# Minibinder design against a Sulfurimonas YwqK family antitoxin

The target was a toxin-antitoxin system YwqK family antitoxin from Sulfurimonas sp.

Target sequence: MNKKNIISSYPSKNIQIETYQEGDTLVTKFYYDTKNAYVKELTKEKDGTKDVKHFNVDGVLSKQEFFVDGKRHGIETRYLVSKAEKTVKSTKTYHEGKLHGECITYNALGGIIKQEFFVHGKREEKES

Starting binder sequence: QSKEERKRRRARYLFELFSESMAEQGNPLTPEQRKELEKLVKKGDLEPMLQYMAKIIEEQEEKARQ

In silico complex, binder last:
């Protein structure tokens, strides 16, 4: 039985933040202040790694990001918020809190409109 | 002792969420409440900490009804 713990409530009495354990994973849910308790942010933490998903008011995934030891790590993905399909709007790659790797921006049809590369937080310039 | 470090890290995380939320609502933790919660955070025992936080929430809700 996963015991749910309320961390915070809105003035409306709707739950704002709750947490529970699921095996070795700590799950924390942040809600919009709505009667249907739509999730705004879902955080799953295990072994010092956090997987954070963000949703709009309609329950559509808008962003996913990762943290290791409190610092941004791995690929942050932003989505076009629509009712139908997960369409990637942009990605950013992080290592130890800094941009490190490819950062790509897409148009609504999935085409690349900008592609940058970072090393230790500094944009790499193309030379030729 | 990664299990004990995990418990303390999680206790600190939840405490900071709670503390910030209470302050945002205009009900910052009293010095006495903060002292007790900090002691529980250092122990890393989540259940006593969460129970005390629930007690604080219930007390605030009771005041709001008056």
């Amino acid at each position: 039985m996963n015991k749910k713990n309320i961390i915070s409530s809105y003035p409306s009495k709707n739950i704002q933040i709750e947490t529970y354990q699921e095996g070795d994973t700590l799950v924390t849910k942040f809600y919009y202040d709505t009667k249907n308790a739509y999730v705004k942010e879902l955080t799953k933490e295990k072994d010092g790694t956090k997987d954070v998903k963000h949703f709009n008011v309609d329950g559509v995934l808008s962003k996913q990001e990762f943290f290791v030891d409190g610092k941004r790590h791995g690929i942050e993905t932003r989505y076009l918020v629509s009712k139908a399909e997960k369409t990637v709007k942009s990605t950013k790659t992080y290592h130890e809190g800094k941009l490190h790797g490819e950062c790509i921006t897409y148009n609504a049809l999935g085409g690349i409109i900008k592609q940058e590369f970072f090393v230790h937080g500094k944009r790499e310039e193309k030379e030729s | 002792q990664s299990k004990e470090e995990r418990k303390r890290r999680r206790a600190r995380y939840l405490f900071e969420l709670f503390s910030e939320s209470m302050a945002e609502q205009g009900n910052p933790l009293t010095p006495e409440q903060r002292k007790e919660l900090e002691k529980l955070v250092k122990k890393g025992d989540l259940e006593p900490m969460l129970q005390y936080m629930a007690k604080i929430i219930e007390e605030q809700e009771e005041k709001a009804r008056q």

All structures, and all verdicts on whether binding rose, fell or held, came from computation rather than measurement.

## 1. Positions 13, 21, 25 and 57

The first mutant changed the binder's tyrosine 13 to glutamate, serine 21 to alanine and glutamine 25 to asparagine in helix 1, and isoleucine 57 to aspartate in helix 3. Predicted affinity was much higher, and this became the template for further swaps.

The pose shifted. Glu13 formed a salt bridge with target Lys50, where tyrosine had made only glancing contact. Ala21 gave up a hydrogen bond to target Ser8, as did Asn25, which still bonded to the target's Ser9 backbone and now reached its Pro11 and Gln16. Asp57 replaced a loosely engaged isoleucine, packing against the target strand and hydrogen-bonding to Ser9, backbone included. These polar pairings plausibly helped, though no swap was tested alone.

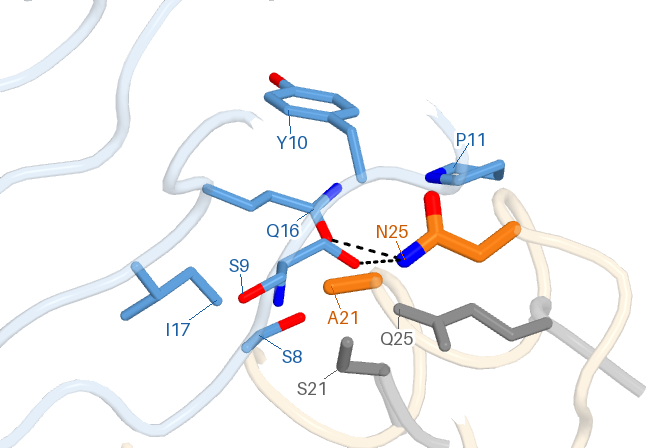
Glutamine 25 to asparagine and serine 21 to alanine near target Ser8, Ser9, Pro11 and Gln16, with old side chains gray, new ones orange and target residues blue. Dashes in these pictures mark polar contacts in a single prediction; the discussion ignores those that don't recur across predictions.

## 2. Positions 1 and 22

Glutamine 1 to methionine, at the N-terminus, was paired with methionine 22 to glutamine in helix 1. Predicted affinity increased, and the mutant became the template. Met1 lay against target Asp69 as glutamine had. Gln22 turned a faint contact with target Ser8 into a hydrogen bond, a possible source of the gain, although binder Arg10 lost its salt bridge to target Glu45.

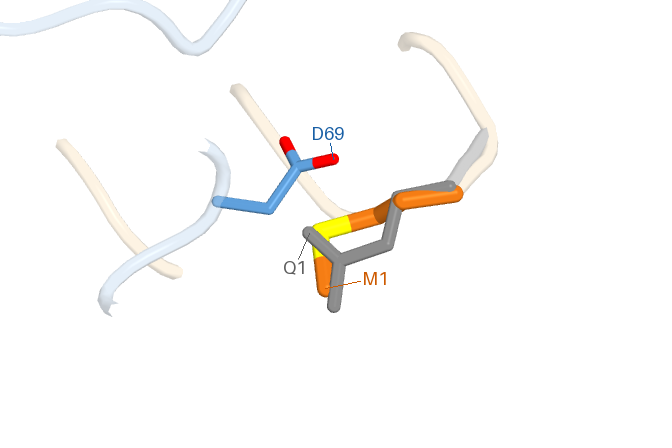
Glutamine 1 to methionine beside target Asp69.

## 3. Positions 17, 18, 21 and 54

Helix 1 took leucine 17 to proline, phenylalanine 18 to tyrosine and alanine 21 to glycine, and helix 3 took alanine 54 to asparagine. Predicted affinity decreased sharply, and the binder could not be placed reliably. In the template, Leu17 had rested on target Ile17 and Phe30, and Phe18 on target Ile7 and Ser8. Proline and glycine both destabilize helices and may have disrupted this nonpolar face.

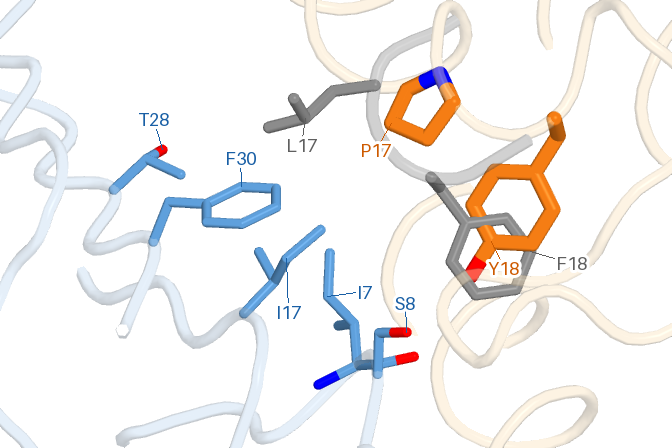
Leucine 17 to proline and phenylalanine 18 to tyrosine, overlaid on the template's pose near target Ile7, Ile17 and Phe30.

## 4. Positions 18, 25, 47 and 57

This mutant combined phenylalanine 18 to isoleucine, asparagine 25 to threonine, glutamate 47 to aspartate and aspartate 57 to glutamate. Its predicted affinity was far lower. Ile18 only grazed target Ile7, and Thr25 kept the packing on target Pro11 without asparagine's hydrogen bonds. Glu57 still bonded to target Ser9, but no longer to its backbone, and binder Gln22 and Glu61 lost hydrogen bonds too. Chemically conservative swaps apparently spoiled the fit along this strand.

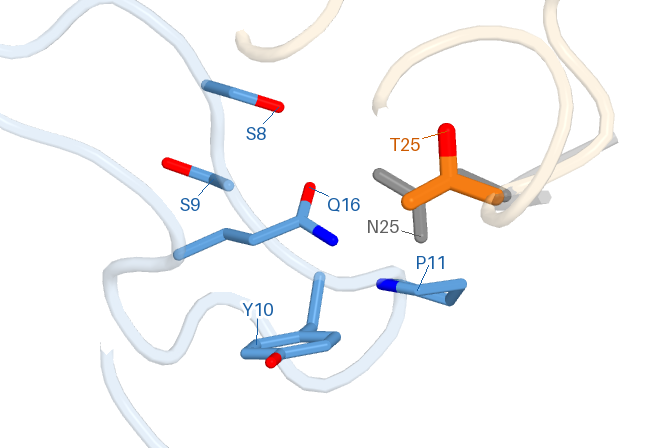
Asparagine 25 to threonine near target Ser9, Pro11 and Gln16.

## 5. Positions 6, 9, 17 and 25

Arginine 6 to glutamate, arginine 9 to methionine, leucine 17 to alanine and asparagine 25 to histidine all fell in helix 1. A large drop in predicted affinity followed, with no dependable pose. Both arginines had formed salt bridges with target Asp69, which Glu6 would be expected to repel. Alanine also offered little to cover target Ile17 and Phe30.

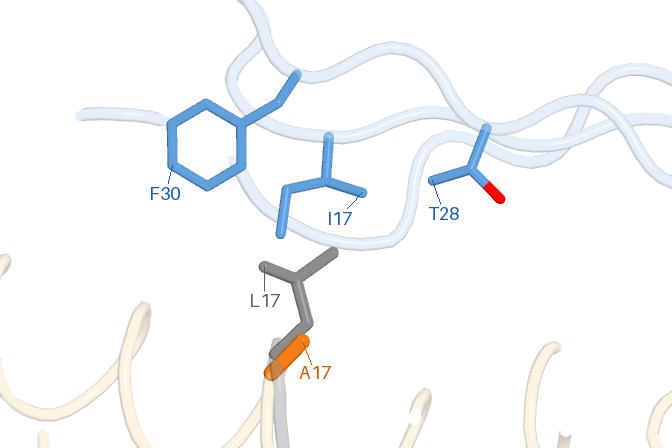
Leucine 17 to alanine, overlaid on the template's pose near target Ile17, Thr28 and Phe30.

## 6. Positions 41 and 65

With valine 41 to leucine in helix 2 and arginine 65 to glutamine in helix 3, predicted affinity was lower. Position 41 had no lasting target contact either way, while Gln65 packed against target Lys13, which arginine had only brushed. These contacts did not explain the decrease.

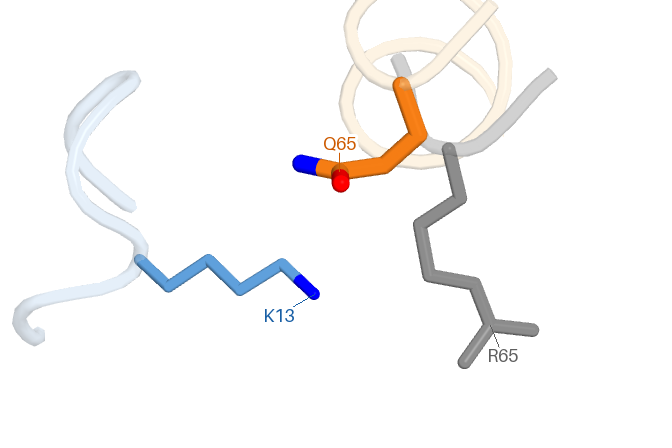
Arginine 65 to glutamine beside target Lys13.

## 7. Positions 14, 17, 47 and 64

The swaps were leucine 14 to arginine and leucine 17 to threonine in helix 1, with glutamate 47 to serine and alanine 64 to phenylalanine in helix 3. Predicted affinity decreased greatly, and the binding mode was uncertain. The leucines had covered target Ile7, Ile17 and Phe30, a hydrophobic surface probably ill suited to charged or polar replacements. Positions 47 and 64 had made little or no contact.

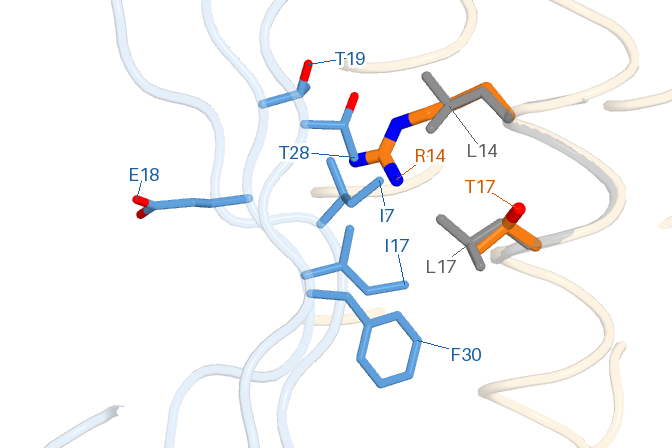
Leucine 14 to arginine and leucine 17 to threonine, overlaid on the template's pose near target Ile7, Ile17 and Phe30.

## 8. Positions 13 and 57

Glutamate 13 to leucine and aspartate 57 to leucine together gave a much lower predicted affinity. Leu13 packed on target Thr43 but could not keep the salt bridge to target Lys50. Leu57 lost the hydrogen bonds to target Ser9 and scarcely met that strand, while binder Arg6 lost its bond to the target's Asp47 backbone. Nonpolar side chains seemed a poor match for these polar partners.

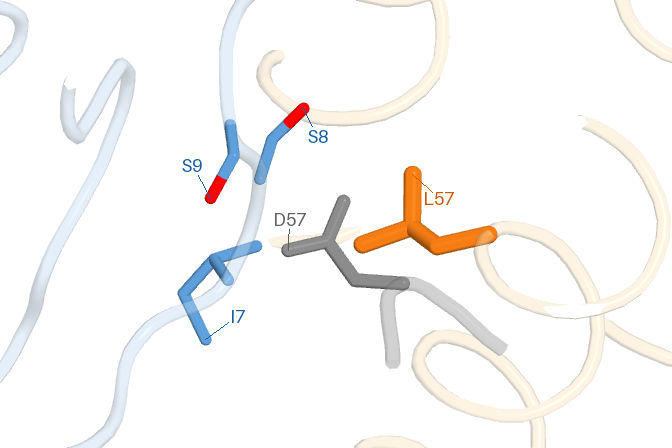
Aspartate 57 to leucine near target Ile7, Ser8 and Ser9.

## 9. Positions 21 and 50

Alanine 21 to valine in helix 1 and leucine 50 to tyrosine in helix 3 lowered predicted affinity. Both added contacts: Val21 packed against target Gln16, Ile17 and Phe30, and Tyr50 reached target Asn5 and hydrogen-bonded to target Thr19. However, binder Leu46, Asp57 and Glu61 lost contacts, suggesting that the extra bulk disturbed the seating of helix 3.

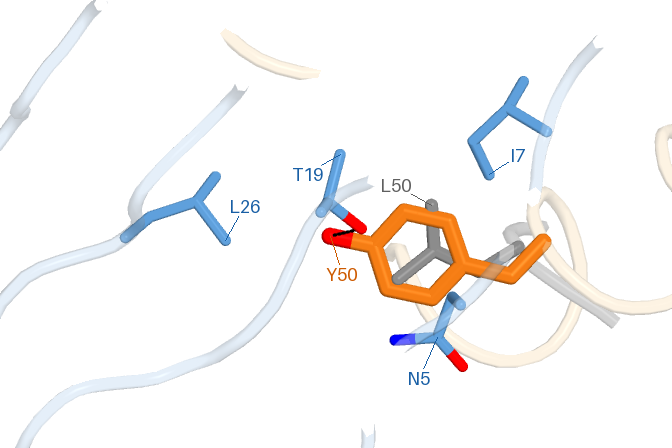
Leucine 50 to tyrosine near target Asn5, Ile7, Thr19 and Leu26.

## 10. Positions 6, 10, 50 and 65

Arginine 6 to glutamate came with arginine 10 to lysine, leucine 50 to asparagine and arginine 65 to glutamine. Predicted affinity was far lower, and no convincing pose emerged. Glu6 again put negative charge where arginine had met target Asp47 and Asp69. Asn50 removed a hydrophobic partner of target Ile7, so both contacting helices may have suffered.

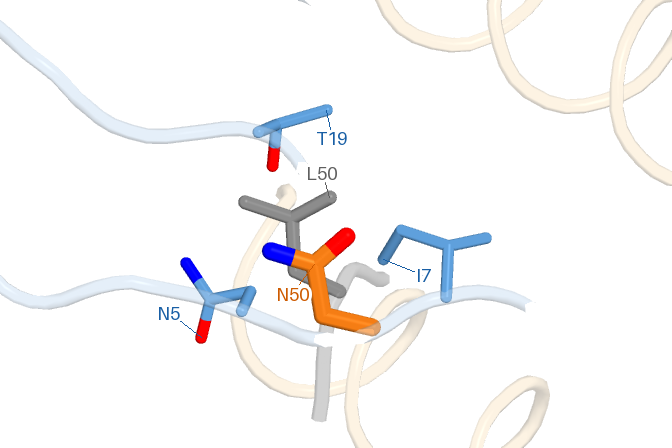
Leucine 50 to asparagine near target Asn5, Ile7 and Thr19.

## 11. Positions 6, 13, 25 and 61

This mutant carried arginine 6 to phenylalanine, glutamate 13 to serine, asparagine 25 to aspartate and glutamate 61 to lysine. Predicted affinity decreased steeply, leaving the pose unresolved. Phe6 and Ser13 could not form the earlier salt bridges to target Asp69 and Lys50. Asp25 lacked asparagine's hydrogen-bond donor, and Lys61 reversed a charge beside target Ser9. Any of these could have contributed.

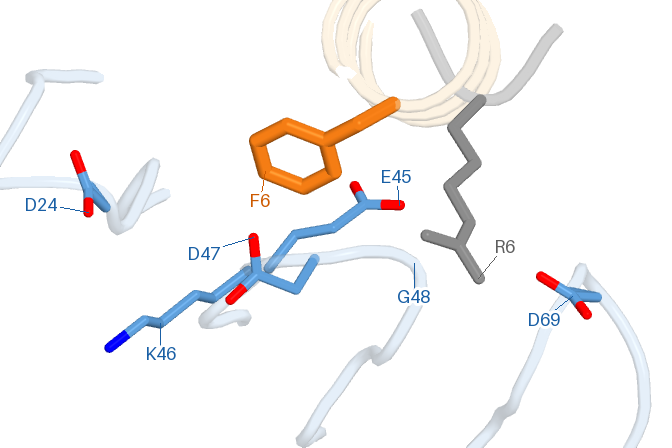
Arginine 6 to phenylalanine near target Asp47, Gly48 and Asp69.

## 12. Positions 21, 25, 47 and 57

After alanine 21 to leucine, asparagine 25 to histidine, glutamate 47 to histidine and aspartate 57 to isoleucine, predicted affinity was much lower. The complex could not be modelled with confidence. Asn25 and Asp57 had both hydrogen-bonded to the target's Ser9 backbone. Isoleucine's side chain could not do so, and the larger Leu21 and His25 may have crowded target Gln16.

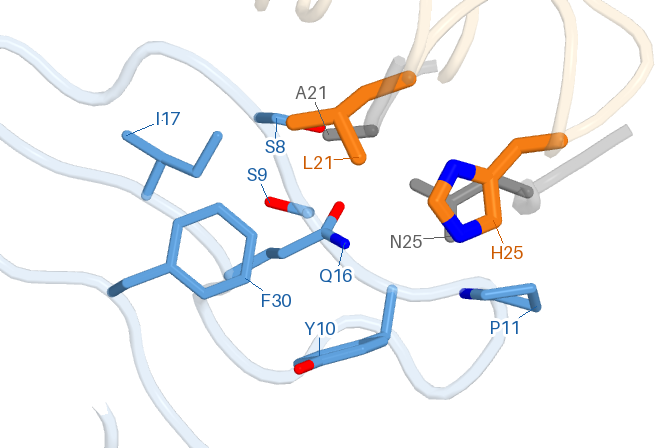
Asparagine 25 to histidine and alanine 21 to leucine near target Ser9, Gln16, Ile17 and Phe30.

## 13. Positions 4, 20, 60 and 65

Helix 1 received glutamate 4 to leucine and glutamate 20 to lysine, and helix 3 received glutamine 60 to asparagine and arginine 65 to lysine. Predicted affinity was higher, making this mutant the template. Positions 4, 20 and 60 had no persistent target contact before or after, and Lys65 skimmed target Lys13 as arginine had. Direct contacts did not account for the gain.

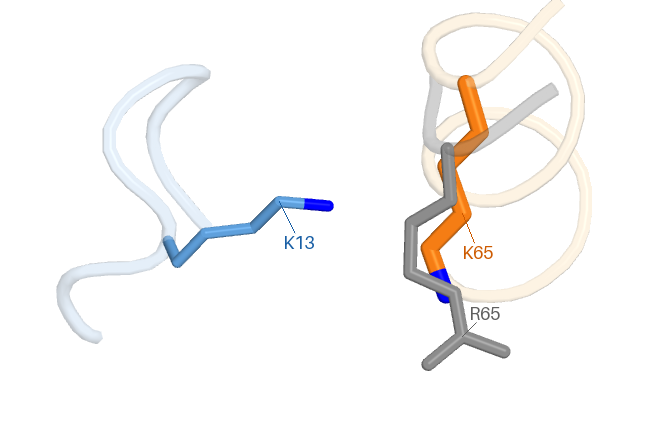
Arginine 65 to lysine beside target Lys13.

## 14. Positions 6, 17, 25 and 54

The next mutant joined arginine 6 to histidine, leucine 17 to valine, asparagine 25 to leucine and alanine 54 to tryptophan. Predicted affinity decreased heavily, with no reliable placement. Mostly neutral histidine was probably a weak partner for target Asp69, and Leu25 had no polar group for target Ser9 or Gln16. Val17 shortened the reach toward target Phe30, while Trp54 added bulk near target Ile6 and Ile7.

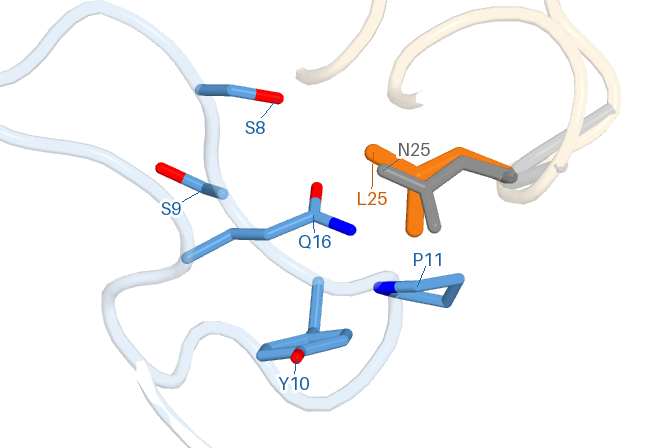
Asparagine 25 to leucine, overlaid on the template's pose near target Ser9, Pro11 and Gln16.

## 15. Positions 1, 25, 47 and 61

Predicted affinity, with methionine 1 to asparagine, asparagine 25 to glutamine, glutamate 47 to lysine and glutamate 61 to leucine, was lower. Asn1 lost contact with target Asp69. Yet Gln25 kept asparagine's hydrogen bonds and packing, Leu61 gained contact with target Ser9, and Lys47 stayed clear of the target. Binder Arg9 and Arg10 even gained salt bridges, so the contacts offered no clear cause.

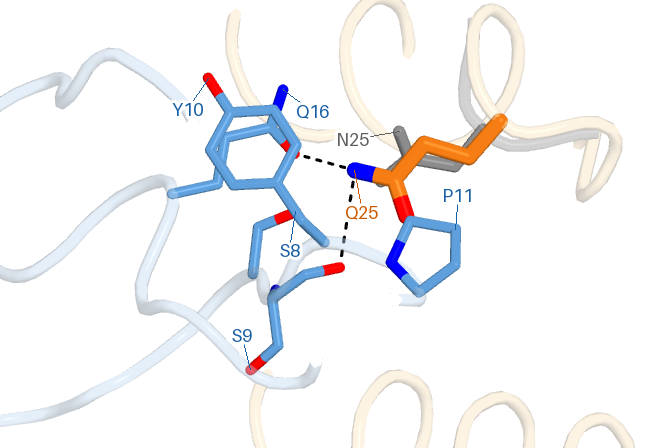
Asparagine 25 to glutamine near target Ser9, Pro11 and Gln16.

## 16. Positions 10, 17, 50 and 61

Arginine 10 to glutamate and leucine 17 to isoleucine in helix 1 accompanied leucine 50 to glutamine and glutamate 61 to serine in helix 3. Predicted affinity decreased. The binder's new Ile17 preserved leucine's packing, and the Ser61 backbone bonded to target Lys13. Glu10, however, sat close to the like-charged target Glu45, and Gln50 traded packing on target Ile7 for hydrogen bonds to target Asn5 and Thr19. Repulsion and lost nonpolar contact may have outweighed the new bonds.

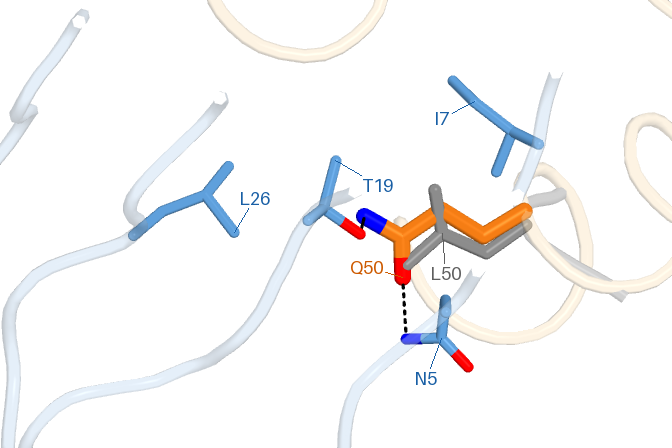
Leucine 50 to glutamine near target Asn5, Ile7 and Thr19.

## 17. Positions 10, 18, 21 and 61

Four side chains shrank: arginine 10 to alanine, phenylalanine 18 to leucine, alanine 21 to glycine and glutamate 61 to glycine. The result was a far lower predicted affinity. In a shifted pose, Ala10 lost its packing on target Leu26 and Glu45, and both Leu18 and the unchanged Leu14 loosened from target Ile7. A backbone hydrogen bond from Gly21 to target Gln16 apparently could not compensate.

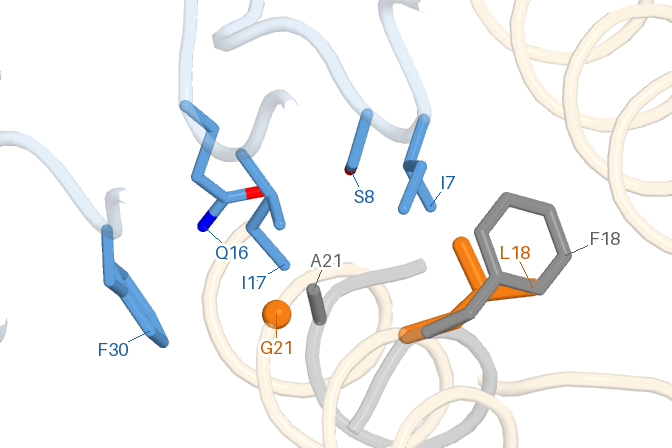
Phenylalanine 18 to leucine and alanine 21 to glycine near target Ile7, Ser8, Gln16 and Ile17.

## 18. Positions 9, 13, 57 and 65

Arginine 9 to leucine, glutamate 13 to glutamine, aspartate 57 to glutamine and lysine 65 to tryptophan left predicted affinity essentially unchanged, and the template was retained. Leu9 still touched target Asp69. Gln13 gave up the salt bridge but packed on target Lys50, without placing like charge near target Glu45, which now paired with binder Arg10. Gln57 kept the bond to the target's Ser9 backbone. Beside mutant 8, this suggested that polarity mattered more than charge at positions 13 and 57.

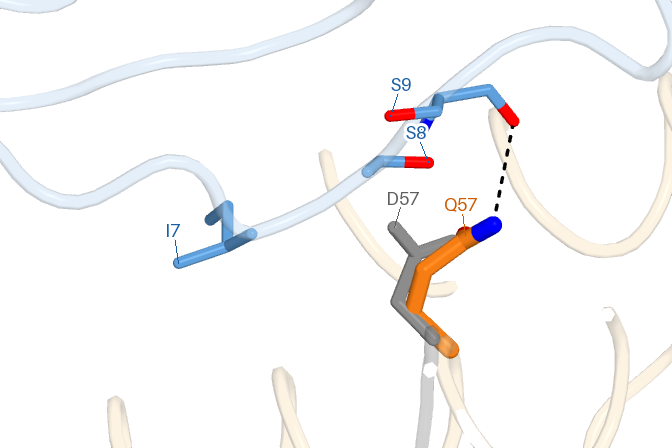
Aspartate 57 to glutamine near target Ile7, Ser8 and Ser9.

## 19. Positions 25 and 57

Asparagine 25 to methionine was combined with aspartate 57 to serine, and predicted affinity was lower. Met25 packed on target Tyr10 and Gln16 but made no hydrogen bonds. Ser57 retained the bond to the target's Ser9 backbone while losing aspartate's packing along the strand. That bond alone appeared insufficient to secure this end of the interface.

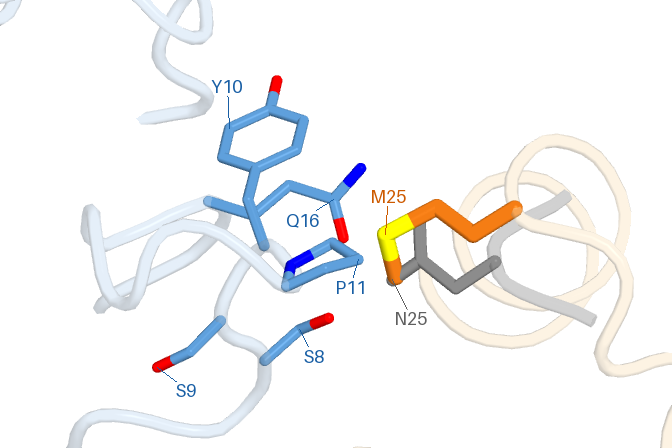
Asparagine 25 to methionine near target Ser9, Tyr10 and Gln16.

## The final design and what the target favored

The best design was mutant 13, which also carried the swaps of mutants 1 and 2. Its interface was modelled with confidence, and its predicted affinity was much higher than that of the starting binder.

Final binder sequence: MSKLERKRRRARELFELFSKAQAENGNPLTPEQRKELEKLVKKGDLEPMLQYMAKIDEENEEKAKQ

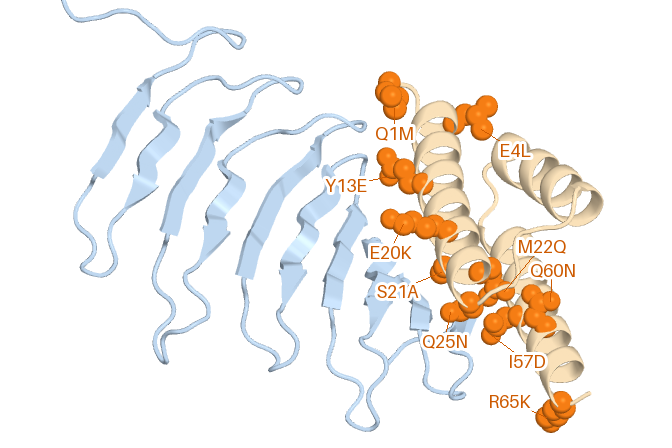
The whole final complex, with the target pale blue, the binder pale orange and side chains that differ from the start as orange spheres.

Because swaps always came in groups, preferences at single positions remained inferences. The predictions favored a hydrophobic center, with binder Leu14, Phe18, Leu50 and Met53 on target Ile7, binder Leu17 on target Ile17 and Phe30, and binder Leu46 on target Leu26. Alanine suited position 21 alongside them.

At one edge, they favored hydrogen-bonding side chains: binder Gln22 for target Ser8, Asn25 for target Ser9 and Gln16, and Asp57 for target Ser9. At the acidic edge, they favored binder Arg6 against target Asp47 and Asp69, and Arg10 beside target Glu45. Position 13 suited a long polar side chain facing target Lys50. Glutamine at 13 and 57 and leucine at 9 were tolerated together.

The predictions argued against acidic residues at 6 or 10, smaller or polar residues in the hydrophobic center, glycine or added bulk at 21, and nonpolar residues at 25 or 57.